# Minibinder design against a ferritin/DPS domain protein

The binder covers a mixed surface on a ferritin/DPS domain-containing protein: neighbouring helices with hydrophobic and polar side chains, an exposed loop, and an acidic C-terminal tail. The starting design is a helical minibinder of 77 residues. All structures and effects on binding here are computed predictions, not measurements.

Target sequence: MNAAEKYQAELVQSEKDHHTPTAGAMSGHILANLFIQRNKLRQANYYLKGTAKGVSSQIADTIKKEDELFDRLNRLLLDEGEVIPTTTAEFTRYTMLEESGQLKYETTENILFTAVQDFNTQNLFVTRGIKLAEKEEKFALVVFLQALYGWLKAQSRLFQSFIGHDALEGLLEEDEED

Starting design, the initial lead: MKKDISFEEFRKAFRRYFGKKVLQSVLQVLFRYLQRLGKDGEAPAFLKSFIKELAKENGVSEESLLKFYRYVFFDND

The predicted pose of the binder on its target:
């Protein structure tokens, strides 16, 4: 089978996954979320103001670790014989994280809290990925995704601390006042 | 014709319609999915199964979610 035929077969398989998602398919969304959040964090770091500029190196450390986790997830998927997304268009289509050019004009508190929300949004997918990987008996992927879950929780608390929030502050829908 | 709804409008409507609090992350994912529903370049089809299960975990059936979608994103006439 030539390259064009192999890619066409991949597209056909992607369509067939409509009703029975797999750990591999879910991990494609996890990869996309990691890819997009890394860029959001990198660009946000250029726009931080006031005392939040003092945490720029910690945010850079977060970006570096996220890139390492992205690399490891790609390798683990290939070890299982999965195909991985390889284009920016696929990452943009698969991510469920919001991107907005307006964000750079918002307060530094809002910029950093967007990252908190993104860490927690990613864990909705990671939790599902863990369950699918367990069902498929892909145990190396299970261990990795459990570690990724914990790391995302830790980053959520860390970024909350940058803006003076408790770890879970604002993560549950607030009651309406009055 | 599909309305241009803000997240805040969606969040308030969701709370009124279902009468329950959910995680902000859940609301964001449901909102992004429903905004993209029926558009070219949408997320892969298996995301529908994920959304169905996410909604169910939060006490929202797929049927109720689709009724809510029509209520919020389209005219009520």
């Amino acid at each position: 089978m030539n390259a064009a035929e192999k890619y066409q077969a991949e597209l056909v398989q992607s369509e067939k996954d409509h009703h029975t998602p797999t750990a591999g398919a879910m991990s494609g969304h996890i990869l996309a979320n990691l890819f997009i959040q890394r860029n959001k964090l990198r660009q946000a770091n250029y726009y931080l103001k006031g005392t939040a500029k003092g945490v720029s190196s910690q945010i850079a450390d977060t970006i570096k670790k996220e890139d390492e986790l992205f690399d490891r997830l790609n390798r683990l998927l290939l070890d299982e014989g999965e195909v991985i997304p390889t284009t920016t268009a696929e990452f943009t289509r698969y991510t469920m994280l919001e991107e907005s050019g307006q964000l750079k004009y918002e307060t530094t508190e809002n910029i950093l809290f967007t990252a908190v929300q993104d860490f927690n949004t990613q864990n909705l997918f990671v939790t599902r990925g863990i369950k699918l990987a367990e069902k498929e008996e892909k145990f190396a992927l299970v261990v990795f995704l459990q570690a990724l879950y914990g790391w995302l929780k830790a980053q959520s608390r860390l970024f909350q601390s940058f803006i003076g929030h408790d770890a879970l502050e604002g993560l549950l829908e607030e009651d309406e006042e009055d | 014709m599909k309305k241009d709804i803000s997240f805040e409008e969606f969040r308030k409507a969701f709370r009124r319609y279902f009468g329950k609090k959910v995680l902000q992350s859940v609301l964001q994912v449901l909102f992004r999915y429903l905004q993209r529903l029926g558009k070219d370049g949408e997320a892969p089809a298996f995301l529908k199964s994920f959304i169905k299960e996410l909604a169910k975990e939060n006490g929202v059936s797929e049927e109720s979610l689709l009724k809510f979608y029509r209520y919020v994103f389209f005219d009520n006439d």

## 1. E42D, A45S, L47V, F50Y

Set against the starting design, the mutant with E42D, A45S, L47V and F50Y shows inferior predicted binding. The shorter V47 trades target M96 for H29. Y50 hydrogen-bonds to the backbone of target L124, where F50 lies against that residue. Poorer hydrophobic contact may be responsible, though no edit is isolated.

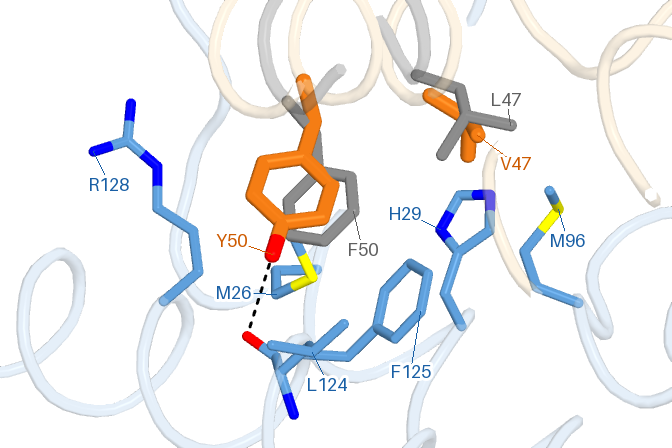
F50Y and L47V are shown with target M26, H29, M96 and L124, with old side chains gray, new ones orange and target residues blue. Dashes in these pictures mark polar contacts in a single prediction; the text counts only contacts that most of the models share.

## 2. L23N, F46Q, F50E, E53K

Per the model, L23N, F46Q, F50E and E53K together greatly impair recognition of the target. E50 pairs with target R128 but gives up L124 and F125, while K53 loses the salt bridge to R128. N23 only grazes target L172, and Q46 keeps just target H29. The new charge pairing apparently cannot offset these losses.

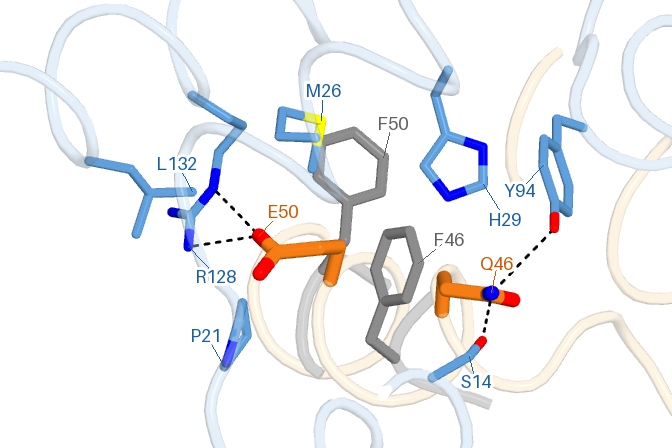
F46Q and F50E appear with target P21, M26, H29 and R128.

## 3. L54G

Compared with the current lead, L54G is predicted to reduce affinity. In the binder's third helix, L54 rests on target L124. Glycine removes that contact and, being flexible, may also loosen the helix.

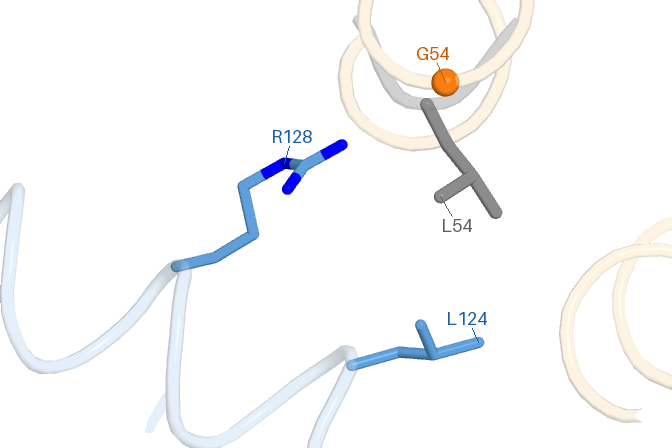
L54G is shown with target L124 and R128.

## 4. R11Q, L23Q, V29W, L47Y

The mutant with R11Q, L23Q, V29W and L47Y is expected to bind far worse. It has no reliable modelled placement, so only the old contacts offer clues. R11Q removes a charge paired with target E173, and L23Q puts a polar group by target L172. The bulky W29 and Y47 may crowd target L124, F125 and M96.

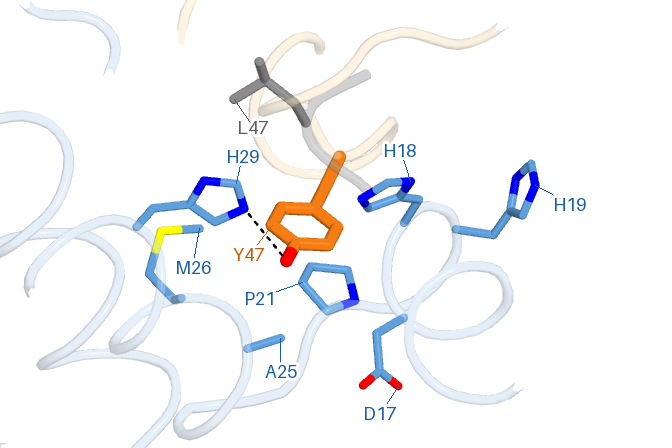
L47Y appears with target H18, P21, M26 and H29.

## 5. K21R, Q24L, R36K, F46D

In this binder, K21R, Q24L, R36K and F46D together boost predicted binding, and the mutant becomes the current lead. In the third helix, D46 exchanges phenylalanine's contacts with target P21, A25 and M26 for a hydrogen bond to target H29, whose ring can donate to a carboxylate.

The binder's loop residue R21 keeps the salt bridge to target D175 and adds a hydrogen bond to the backbone of E173. L24 and K36 retain bonds to the target backbone at L171 and R93, respectively. Each edit's share of the gain is unresolved here.

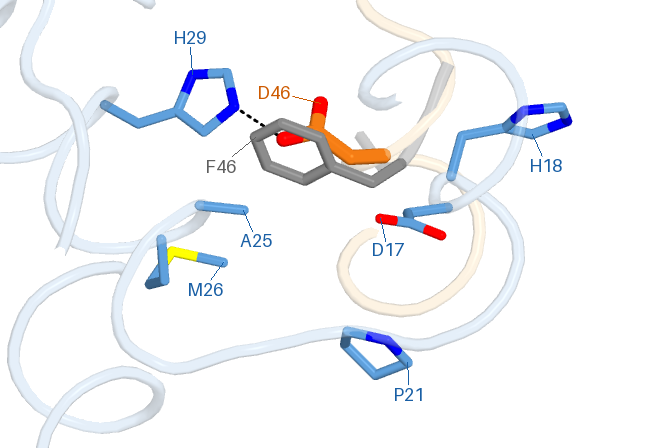
F46D is shown with target H18, P21, A25, M26 and H29.

## 6. E53Q

Under E53Q, the modelled interface becomes neither stronger nor weaker, and the edit is not kept. Glutamine loses the third helix's salt bridge to target R128, which suggests that this pair contributes little, perhaps because water competes for both charges.

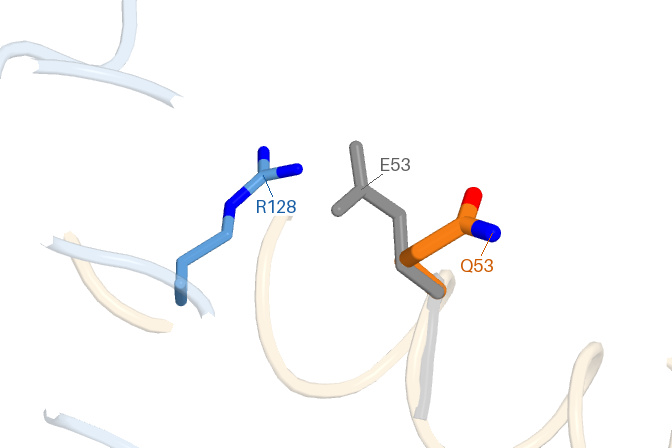
E53Q appears with target R128.

## 7. K12Y, L27F, R32L, Y33V

Set against the current lead, the mutant with K12Y, L27F, R32L and Y33V has far inferior predicted binding. In the second helix, L32 cannot make arginine's hydrogen bonds to the backbone of target T95 and L97. Binder G41 and P44 also lose contact with target R93 and H29. New packing by F27 on target E173 and V33 on target M96 evidently does not compensate.

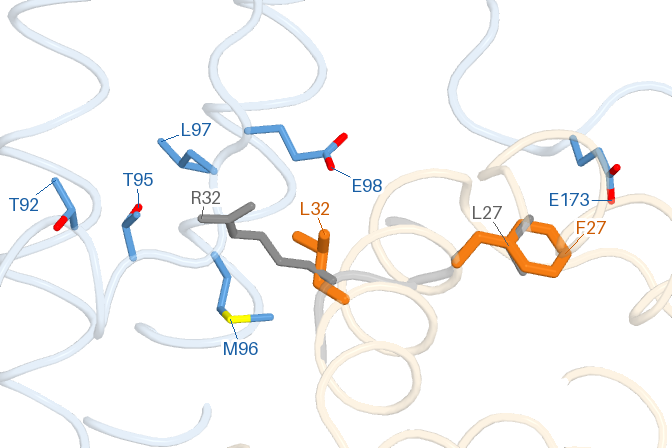
R32L and L27F are shown with target T95, M96, L97 and E173.

## 8. R32Q, P44E, A45S, D46F

Per the model, R32Q, P44E, A45S and D46F impair recognition of the target. Q32 drops the bonds to the target loop's backbone, E44 leaves target H29, and S45 only brushes target H18. F46 touches target H29 without hydrogen-bonding to it. Any of these losses could contribute.

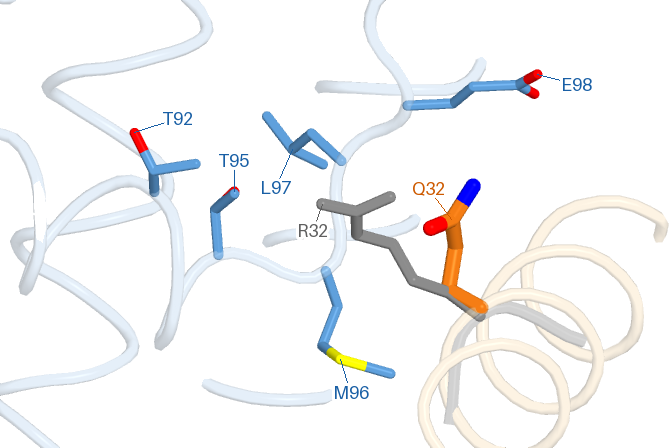
R32Q appears with target T95, M96, L97 and E98.

## 9. S25D

Compared with the current lead, S25D is predicted to reduce affinity sharply. In the second helix, S25 sits against target N120 and T121, whereas aspartate touches N120 and L124. A larger, charged group is probably costly beside that leucine. Hydrogen bonds to the backbone of target L97 and E174 also disappear, suggesting a wider disturbance.

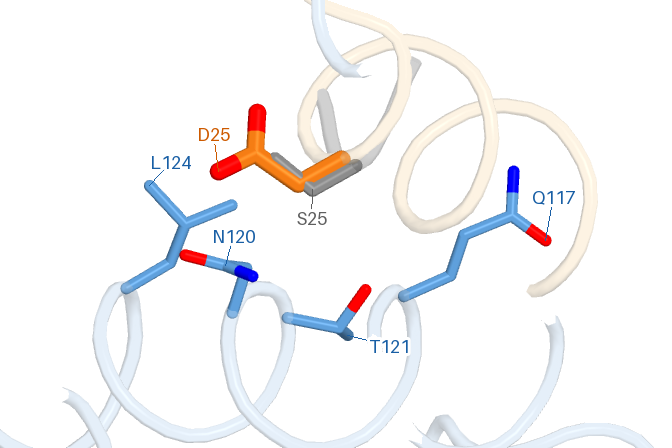
S25D is shown with target Q117, N120, T121 and L124.

## 10. R11G, R15D, E42K, L47K

The mutant with R11G, R15D, E42K and L47K is expected to bind far worse, and its position on the target is uncertain. In the current lead, the first helix's R11 and R15 pair with target E173, so glycine removes an attraction and aspartate probably adds repulsion. L47K also puts a charge where leucine meets target H29 and M96.

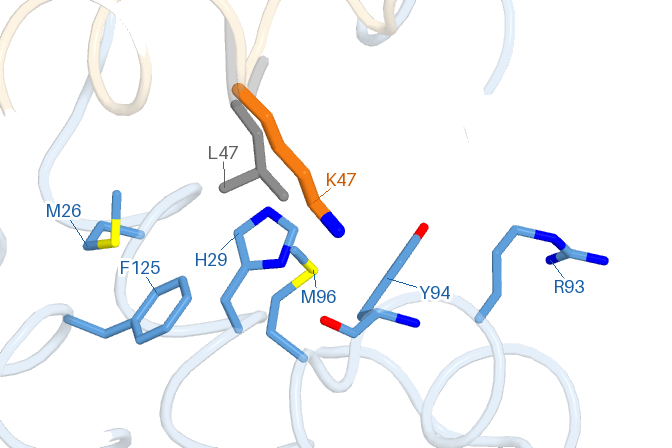
L47K, with the mutant laid onto the earlier design's pose, appears with target H29, M96 and F125.

## 11. R32M

In this binder, R32M boosts predicted binding and is carried into the current lead. Methionine gives up arginine's bonds to the backbone of target T95 and L97 and lies against M96 and E98. Binder Q28 and K36 gain bonds to the backbone of target M96 and T92, respectively.

A flexible, uncharged side chain may let the second helix settle against this loop. However, L32 and Q32 touch the same residues in mutants 7 and 8, where other edits obscure their effects, so those contacts alone do not explain the gain.

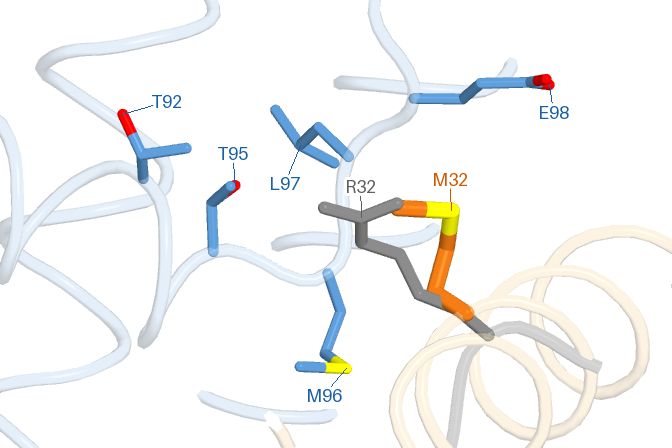
R32M is shown with target T92, T95, M96, L97 and E98.

## 12. D46Q

Under D46Q, the modelled interface becomes weaker. Glutamine touches target A25 and loses the hydrogen bond to H29, while binder P44 leaves target M96. Polarity alone seems insufficient, and aspartate's shorter reach or its charge probably suits the histidine better.

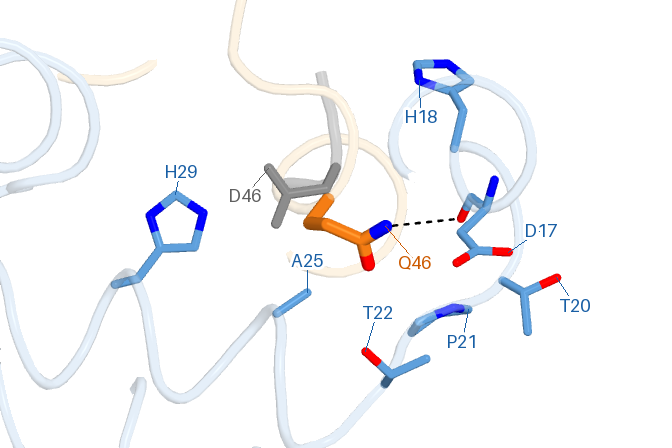
D46Q appears with target H18, A25 and H29.

## 13. R11K, R15G, L24N, E42D

Set against the current lead, the mutant with R11K, R15G, L24N and E42D shows far inferior predicted binding. Neither K11 nor G15 holds the target's tail, although lysine keeps the positive charge. N24 loses the backbone bond to target L171, and binder R21 switches from target D175 to E174. A loosened tail is the likely cause.

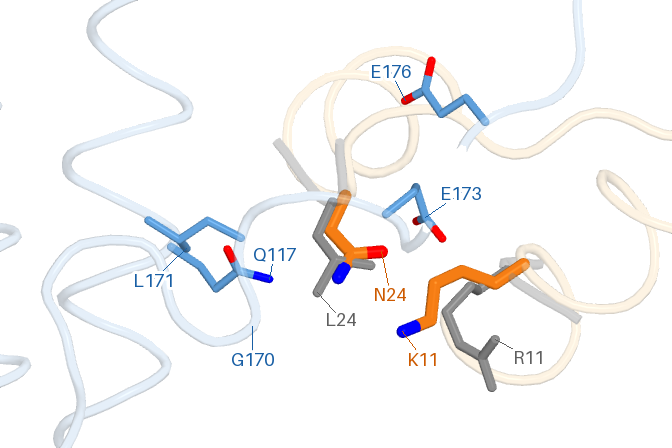
L24N and R11K are shown with target Q117, L171, E173 and E176.

## 14. R21Y, S25D, L47G, E53S

Per the model, R21Y, S25D, L47G and E53S severely impair recognition, leaving no dependable bound arrangement. The edits remove charges paired with target D175 and R128, along with the leucine against target H29, M96 and F125. S25D, damaging by itself in mutant 9, may account for much of the decline.

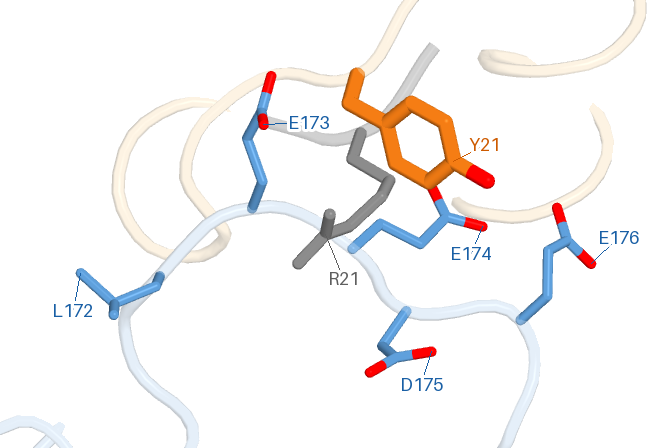
R21Y appears with target L172, E173 and D175.

## 15. D46F

Compared with the current lead, D46F is predicted to reduce affinity. Restoring the original phenylalanine removes the hydrogen bond to target H29, and the ring merely grazes H19. Binder P44 and L47 also lose target M96 and F125, respectively. This reversal supports a role for D46 in the gain of mutant 5.

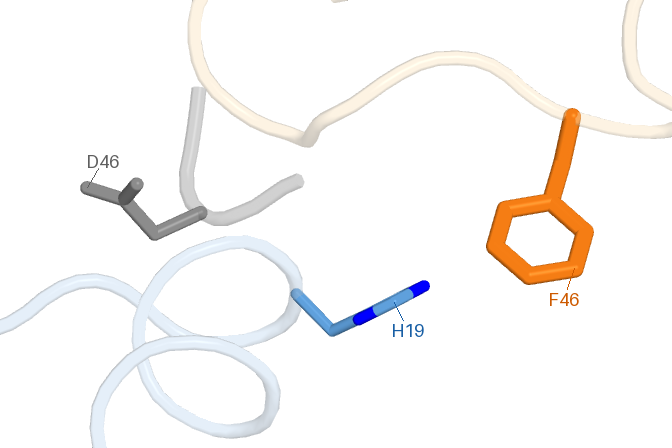
D46F is shown with target H19, with the old binder laid onto the new pose.

## 16. A45E

The A45E mutant is expected to bind about equally well and is not kept. Like alanine, glutamate rests on target H18, but it brings a like charge near target E15. Any repulsion seems small or offset, perhaps by a new hydrogen bond from the backbone of binder A43 to target R93.

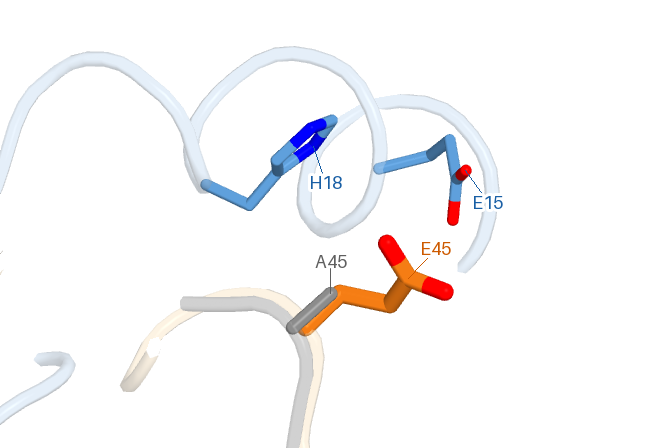
A45E appears with target E15 and H18.

## 17. Q28A, M32Q, A45S, D46F

In this binder, Q28A, M32Q, A45S and D46F greatly reduce predicted binding. A28 loses the bond to the backbone of target M96, although Q32 keeps methionine's partners. F46 spreads over target H18, H29, R93 and Y94 without aspartate's hydrogen bond. Broader contact apparently does not replace these specific bonds.

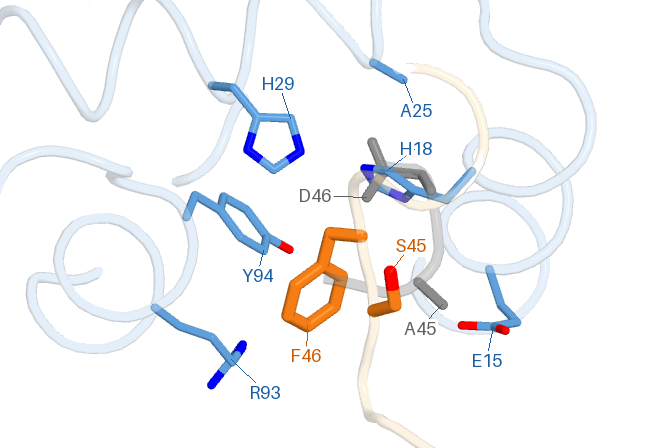
D46F and A45S are shown with target H18, H29, R93 and Y94.

## 18. L47K

Under L47K, the modelled interface becomes much weaker. Leucine sits among target H29, M96 and F125, whereas lysine leaves F125, touches Y94 and bonds to the backbone of R93. Binder Q28 and K36 lose their bonds to target M96 and T92. A charge in this largely hydrophobic site probably costs more than the new bond returns.

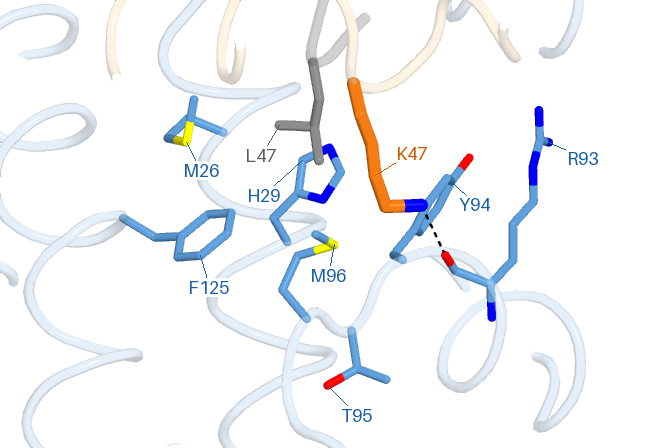
L47K appears with target H29, R93, Y94, M96 and F125.

## The final design

The best design is mutant 11, which carries K21R, Q24L, R32M, R36K and F46D. It is predicted to bind far better than the starting design, and its interface is modelled with confidence.

Final sequence: MKKDISFEEFRKAFRRYFGKRVLLSVLQVLFMYLQKLGKDGEAPADLKSFIKELAKENGVSEESLLKFYRYVFFDND

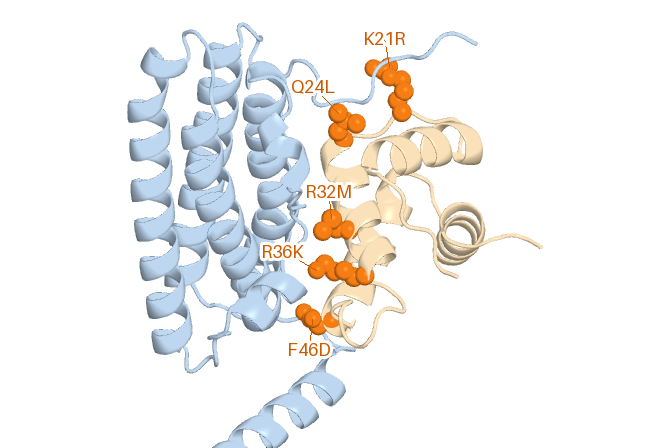
The whole final complex shows the target in pale blue and the binder in pale orange, with side chains that differ from the start as orange spheres.

## What this target wants from a binder

Along the acidic tail, the predictions favor arginines at binder positions 11, 15 and 21, facing target E173, D175 and E176. Binder V22 and L24 add backbone pairing with target E173 and L171. This evidence comes from combined edits, so individual contributions remain uncertain.

On the target's helices, they favor hydrophobic side chains at binder positions 47, 50 and 54, around target M26, L124 and F125, with single-edit support for L47 and L54. Binder position 25 does better with a small, neutral serine than with aspartate. Position 46 does better with aspartate, bonded to target H29, than with glutamine or phenylalanine.

At the target's M96 loop, they favor methionine over arginine at binder position 32, flanked by Q28 and K36 bonding to the target backbone. Binder positions 45 and 53 tolerate glutamate and glutamine, respectively. The changes to avoid are a negative charge at 25, a positive charge at 47, glycine at 54, and removal of the arginines that hold the tail.